# Minibinder substitutions against a PIN domain protein

The target is a PIN domain-containing protein from Alphaproteobacteria.

Target sequence: MSAAFFDTNLIVYAADTDCEAPERRDMARSLLLNRDVTVSTQVLMEVYSVLRRKLGYAPQEAADWVHTLRDETVVVPGPEDVISAIDTAHRFDISHWDGLILQAAGKAGLSLVYSEDLNHGQAYGPVTVCNPFIEDFLA

Starting minibinder: SRPLHLVRRGAKVHGSLLAQQVSQILERARQDPGISEAETLRRIADAIAENLREFEKHVERVLREAQ

Backbone model:
């Protein structure tokens, strides 16, 4: 089972107890429970923020998810990684936040990112994005 | 070891999910006086049972894959 970088929305779907899309929740949970997980400090902060602000989690419950992930592989970007992410964002015409996701996956030596927000199947240099919530992935 | 790491992660994930489910059940009961204390406790018991079943499935999968 190969390691993958998990974008924020994978964690948020896994955490969402009232999810309107139970197929997405169940897929995200299966991936989170069964795959080798890599995230970044950016993803940890975004998970906390989304759980608190969009899903109404109490502070401790949102922090529990950060604590759950702290024991996985966590990429920590330095200044050179931020510069590289900005260059990636310009190259592929994507946000600098998505550029940093792709850069972090590359820094971890991963070729796969699970993400809802980037184009499914697109290669961004050495990294390919998989959106596990589209219909053909569930087959 | 990887199998024990996956079990530890599963325990944390399922613990966080149960805590959130219980908080939601308690908040709904606070907002709706039509929900009795007995019904609130029954909903919590059901959440516990479901969560344990799902964690058990996870541990069984990890054990099967480690063999």

All structures and binding effects are computed with a model that scores the interface; none is measured.

## 1. Arg9→Gly, Ser16→Trp, Gln20→Phe

Combining Arg9→Gly, Ser16→Trp and Gln20→Phe ranks far lower than the starting design. The binder's Arg9 originally hydrogen-bonds to the target backbone at Leu32 and Arg35, lies against Val37 and forms a salt bridge with Glu72. The mutant cannot be placed reliably. Losing that arginine is a plausible cause, though the new aromatic side chains may contribute.

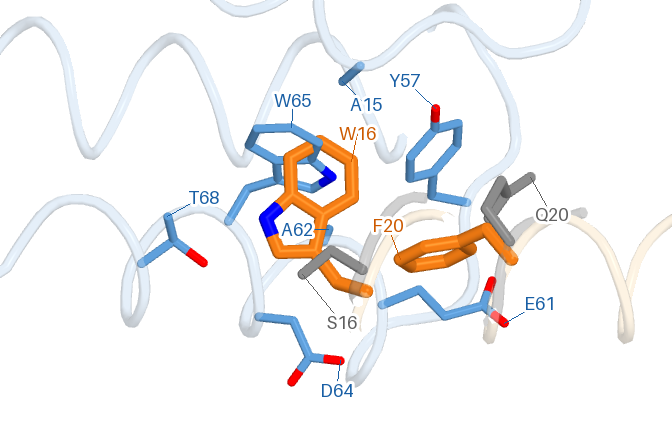
Gln20→Phe and Ser16→Trp overlaid on the starting pose, with old side chains gray, new ones orange, and target residues including Tyr57, Glu61 and Trp65 blue. These views use one predicted model apiece and draw its polar contacts as dashes; the text follows the consensus of the predictions, so the two can differ.

## 2. Lys12→Thr, Gln20→Tyr

Together, Lys12→Thr and Gln20→Tyr are predicted to improve binding, and this mutant becomes the working design. Tyr20 keeps glutamine's packing against target Thr17 and Tyr57 and adds a hydrogen bond to the Leu55 backbone. Thr12 trades a salt bridge with target Asp71 for a hydrogen bond to Thr68, while binder Gln24 loses its bond to target Thr17. Tyrosine's longer reach may outweigh these losses.

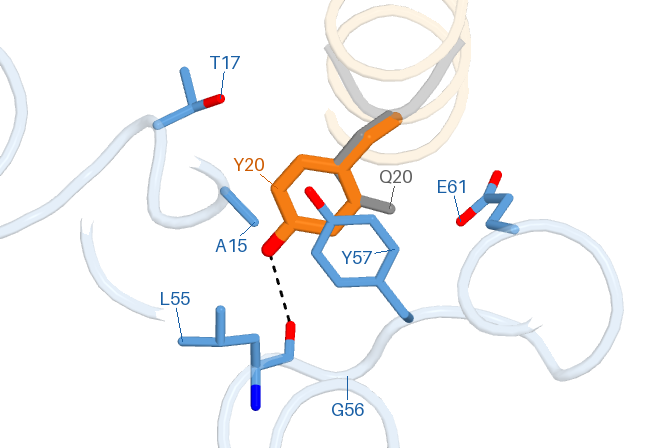
Gln20→Tyr beside target Thr17, Leu55 and Tyr57.

## 3. Arg9→Leu, Arg28→Ala

Predicted affinity decreases with Arg9→Leu and Arg28→Ala. Leu9 rests against target Leu33 and Glu72, but its hydrocarbon side chain cannot supply arginine's hydrogen bonds or charge. Ala28 gives up the salt bridge to target Asp18, so either substitution could account for the decline.

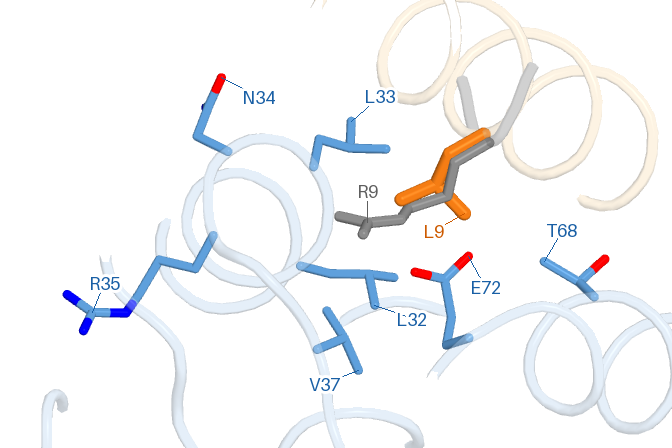
Arg9→Leu among target Leu32, Leu33, Arg35 and Glu72.

## 4. Arg2→Ser, Arg9→Tyr

The mutant carrying Arg2→Ser and Arg9→Tyr is expected to be a far weaker binder. In the working design, Arg2 pairs with target Asp36 and hydrogen-bonds to the Asn34 backbone. Removing both arginines probably strips this end of the first helix of its main polar anchors, although the mutant's own contacts are too uncertain to interpret.

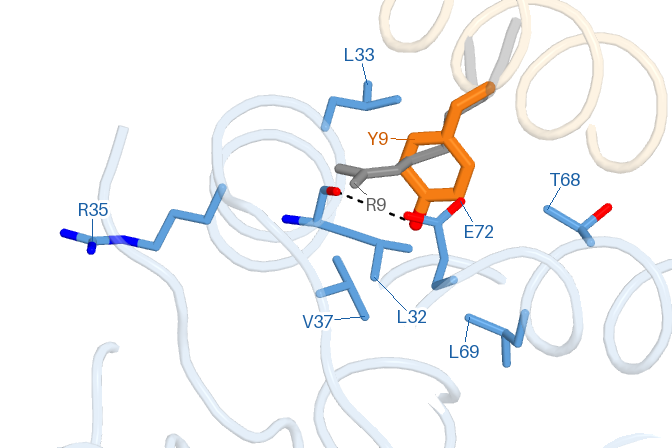
Arg9→Tyr with target Leu32, Arg35, Val37 and Glu72.

## 5. Thr12→Lys, Gln21→Ser

With Thr12→Lys and Gln21→Ser, the mutant is superior by the score, and both substitutions carry forward. Lys12 gives up threonine's hydrogen bond to target Thr68 but still packs there, and it restores the salt bridge to Asp71. Ser21 only grazes target Thr17, where glutamine packed, making the recovered charge pair the likelier explanation.

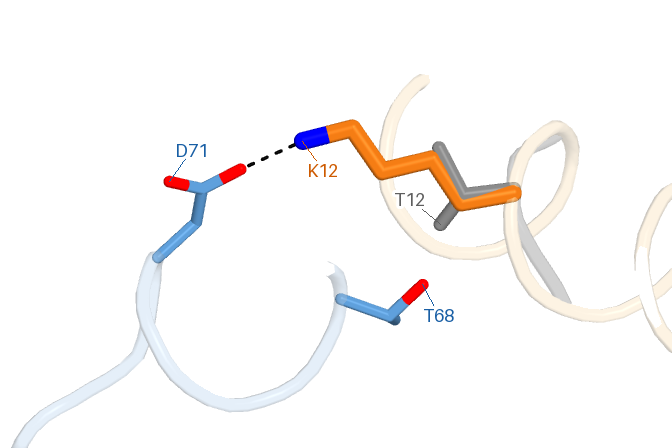
Thr12→Lys next to target Thr68 and Asp71.

## 6. Ser16→Asn, Ser23→Tyr

Ser16→Asn with Ser23→Tyr leaves predicted affinity about the same, and neither is kept. Asn16 retains contact with target Trp65, adding packing against Asp64 and a hydrogen bond to Thr68. Tyr23 loses serine's hydrogen bond to target Glu61 and merely brushes Gly56. The gains and the loss may cancel.

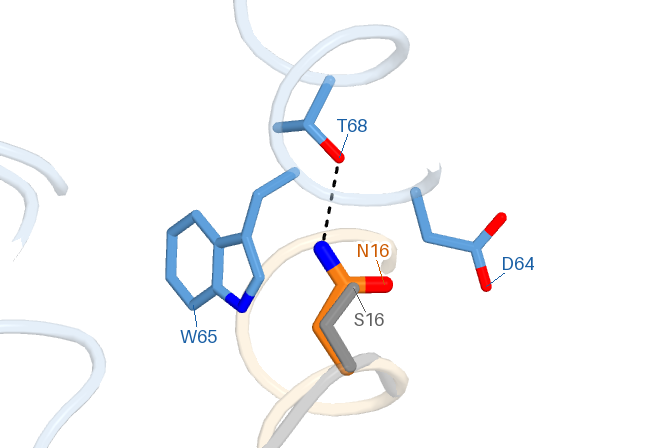
Ser16→Asn facing target Asp64, Trp65 and Thr68.

## 7. Leu6→Tyr, Ser16→Asp

The Leu6→Tyr, Ser16→Asp mutant ranks about level with the working design, which stays in place. Tyr6 hydrogen-bonds to target Asp36, whereas leucine made little contact, but binder Arg2 loses its bond to the target's Asn34 backbone. Asp16 makes the same contacts as Asn16 while bringing a negative charge close to target Asp64, which may offset their benefit.

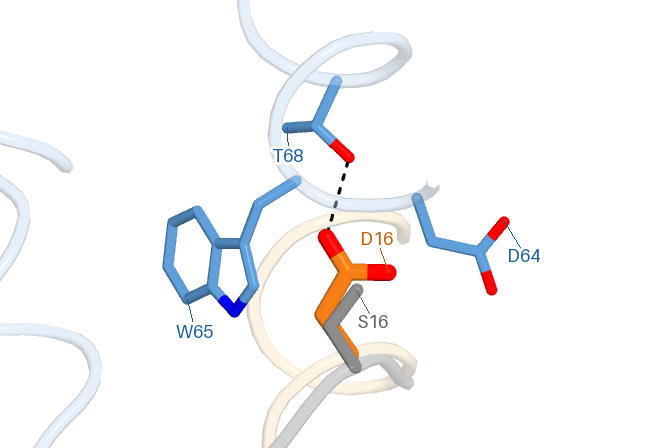
Ser16→Asp with target Asp64, Trp65 and Thr68.

## 8. Lys12→Thr, His14→Val

Pairing Lys12→Thr with His14→Val is predicted to impair binding. Thr12 again exchanges the salt bridge to target Asp71 for a hydrogen bond to Thr68, and Val14 loses only a marginal contact with target Leu33. Read alongside mutant 5, this suggests that lysine suits position 12 and that mutant 2 advances despite its threonine.

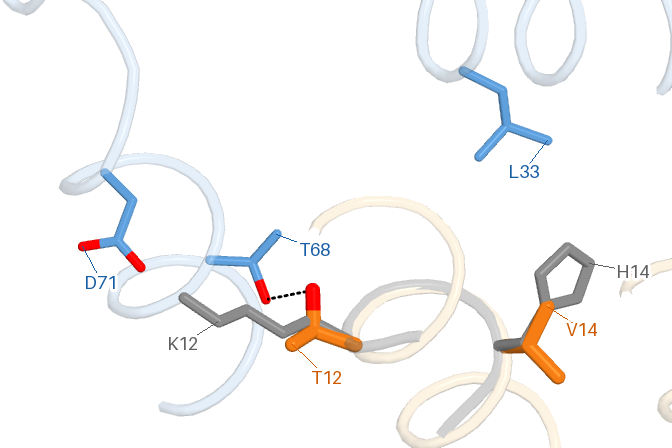
Lys12→Thr and His14→Val with target Leu33, Thr68 and Asp71.

## 9. Arg9→Asp, Leu17→Tyr

Predicted affinity decreases sharply with Arg9→Asp and Leu17→Tyr. No dependable complex emerges, so any explanation rests on the old contacts. Asp9 would put a negative charge near target Glu72, inviting repulsion. Tyr17 may also be too bulky for the space leucine fills between target Ala15, Arg29 and Trp65.

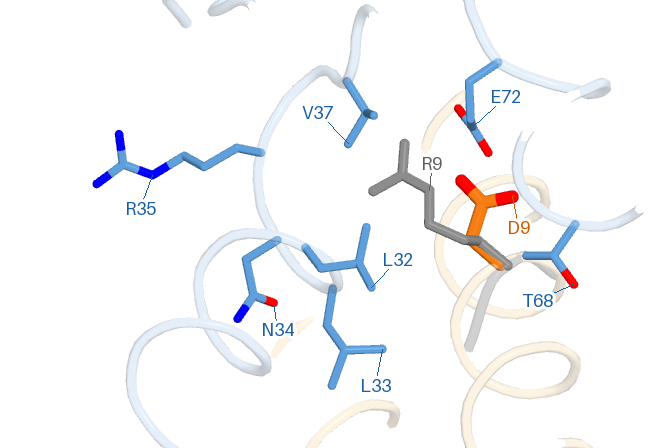
Arg9→Asp overlaid on the working design's pose, near target Leu32, Arg35 and Glu72.

## 10. Leu6→Ala, Gly10→Tyr

Leu6→Ala plus Gly10→Tyr is far inferior by the score. Both original residues make only glancing contact around target Leu33, and the mutant's placement is uncertain, so the contacts do not explain the drop. Possibly the absence of a side chain at binder position 10 lets the helix approach closely, and tyrosine obstructs it.

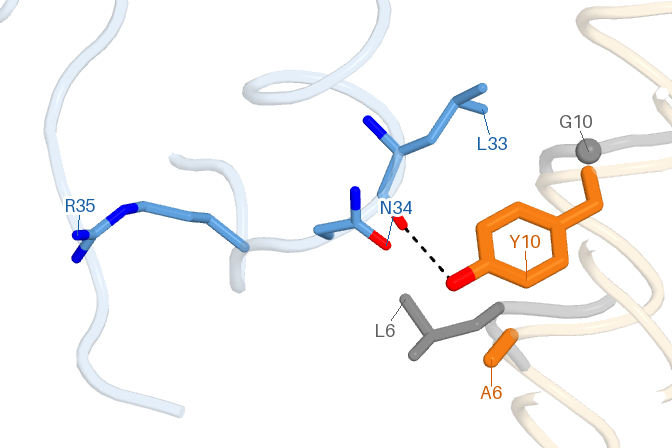
Gly10→Tyr and Leu6→Ala beside target Leu33, Asn34 and Arg35.

## 11. Arg9→Gly, Lys12→His

A much weaker binder is expected from Arg9→Gly and Lys12→His. The original side chains form salt bridges with neighboring target residues Glu72 and Asp71. Glycine cannot do this, and histidine is shorter than lysine and mostly uncharged at neutral pH. That may be why the model finds no convincing bound arrangement.

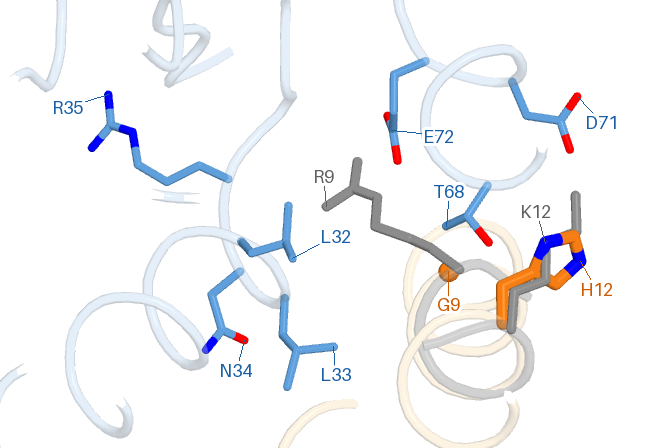
Arg9→Gly and Lys12→His with target Leu32, Arg35, Asp71 and Glu72.

## 12. Ala19→Arg, Arg61→Phe

Ala19→Arg and Arg61→Phe together have little predicted effect on binding and are not retained. Arg19 gains a salt bridge to target Asp64. On the binder's second helix, Phe61 still lies against target Asn34 but loses arginine's hydrogen bond to it, while binder His58 gains one. An added salt bridge does not guarantee a higher rank.

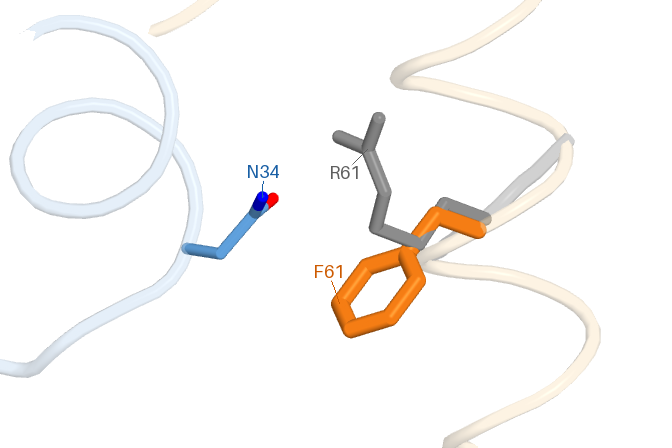
Arg61→Phe beside target Asn34.

## 13. His5→Asn, Arg9→Val

With His5→Asn and Arg9→Val, the mutant ranks far lower. Both replaced residues engage target Glu72, His5 through a hydrogen bond. The new binding geometry is unresolved, but valine is short, nonpolar and poorly suited to helices, so it is unlikely to replace arginine's network.

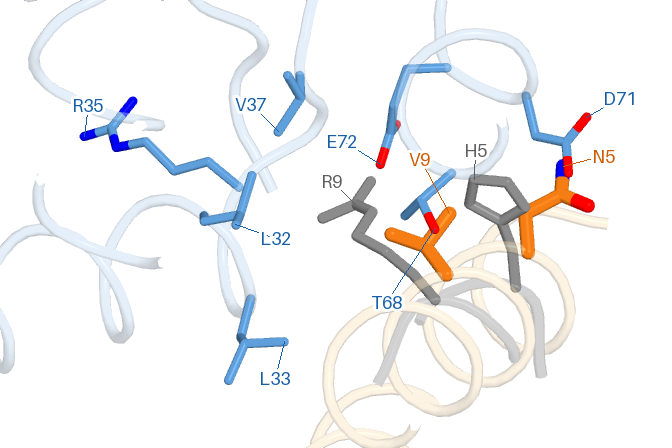
Arg9→Val and His5→Asn near target Arg35, Val37 and Glu72.

## 14. Gly10→Ile, Leu17→Trp, Tyr20→Asn

The combination of Gly10→Ile, Leu17→Trp and Tyr20→Asn is predicted to impair binding severely. Trp17 loses leucine's packing against target Ala15 but gains Leu33 and a hydrogen bond to the Ala14 backbone. Asn20 bonds to target Trp65 while giving up Thr17 and Leu55, and Ile10, like glycine, hardly meets target Leu33.

Contacts also shift at binder Arg2, Val13 and Arg61. Added bulk at positions 10 and 17 may disturb how the helices sit, though no single substitution can be blamed.

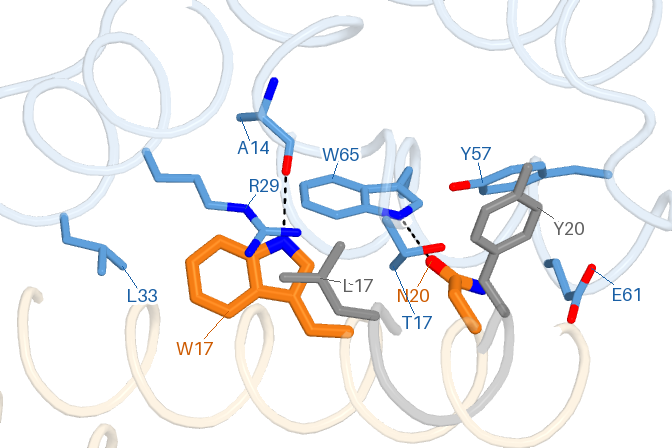
Leu17→Trp and Tyr20→Asn among target Ala14, Arg29, Tyr57 and Trp65.

## 15. Ser16→Leu, Tyr20→His, Glu56→Ala

Predicted affinity increases with Ser16→Leu, Tyr20→His and Glu56→Ala, and all three enter the working design. Leu16 extends serine's packing from target Trp65 to Asp64. His20 keeps contact with target Thr17 and Tyr57 and the hydrogen bond to the Leu55 backbone, and adds a bond to Glu61. Binder Ser23 loses its own bond to that glutamate, while binder Gln24 regains its bond to target Thr17.

Broader packing and histidine's hydrogen bonding plausibly explain the gain. Binder position 56 has no lasting target contact before or after, though alanine could help by favoring the helix.

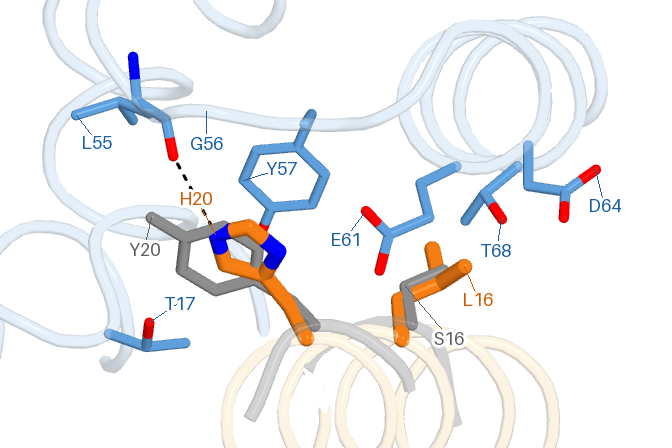
Tyr20→His and Ser16→Leu with target Leu55, Tyr57, Glu61 and Asp64.

## 16. Leu6→His, Leu16→Glu

The mutant with Leu6→His and Leu16→Glu is inferior by the score. His6 gains a hydrogen bond to target Asp36, but binder Arg2 loses its backbone bond to target Asn34. Binder Arg9 trades packing against target Val37 for a bond to the Leu33 backbone.

Glu16 keeps leucine's packing partners and bonds to target Thr68. A carboxylate may suit the surface beside target Asp64 and Trp65 less well than leucine does; the aspartate tolerated in mutant 7 replaces only a serine.

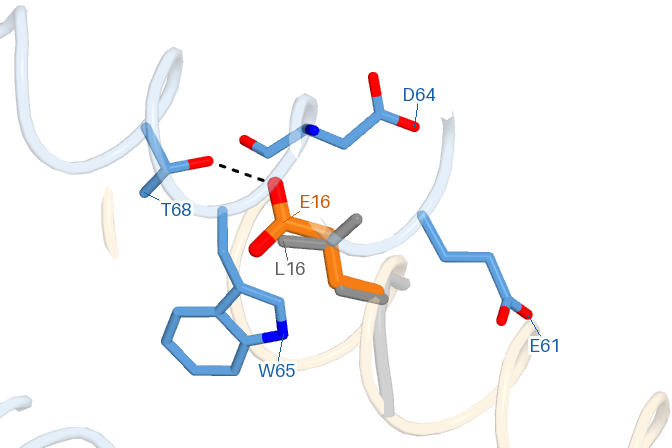
Leu16→Glu facing target Glu61, Asp64, Trp65 and Thr68.

## What the predictions favor

Mutant 15 is the best overall and ranks far higher than the start, from which it differs by Ser16→Leu, Gln20→His, Gln21→Ser and Glu56→Ala. Its interface is modelled with confidence.

Final sequence: SRPLHLVRRGAKVHGLLLAHSVSQILERARQDPGISEAETLRRIADAIAENLREFAKHVERVLREAQ

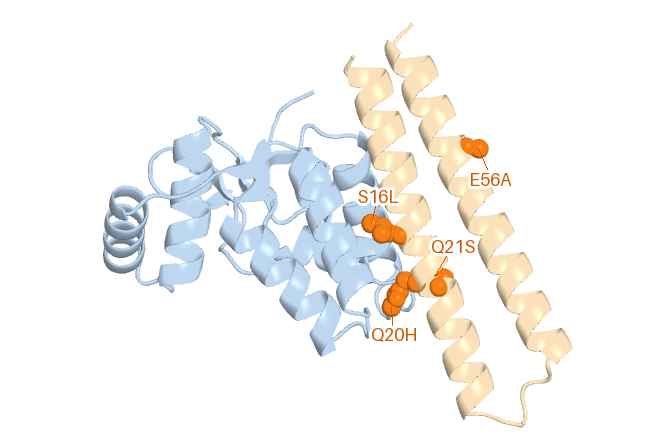
The final complex, with the target pale blue, the binder pale orange and side chains that differ from the start as orange spheres.

The binder's first helix carries most of the interface, supported by His58 and Arg61 on the second. The predictions most consistently favor arginine at position 9, where it reaches both the target backbone and Glu72. Every mutant lacking it ranks lower, although each also carries another substitution. Lysine appears preferred at 12, opposite target Asp71, and binder Arg2 and Arg28 supply further positive charge against target Asp36 and Asp18.

Around target Trp65, the favored design uses moderately sized nonpolar side chains: Val13, Leu16 and Leu17. At position 20, the predictions favor a hydrogen-bonding ring, histidine or tyrosine, that lies against target Thr17 and Tyr57 and reaches the Leu55 backbone.

They argue against replacing binder Arg9 and, more tentatively, against bulk at position 10, large aromatics at 17 and an acid in place of Leu16. Extra hydrogen bonds to target Asp36 or Thr68 bring no consistent predicted benefit.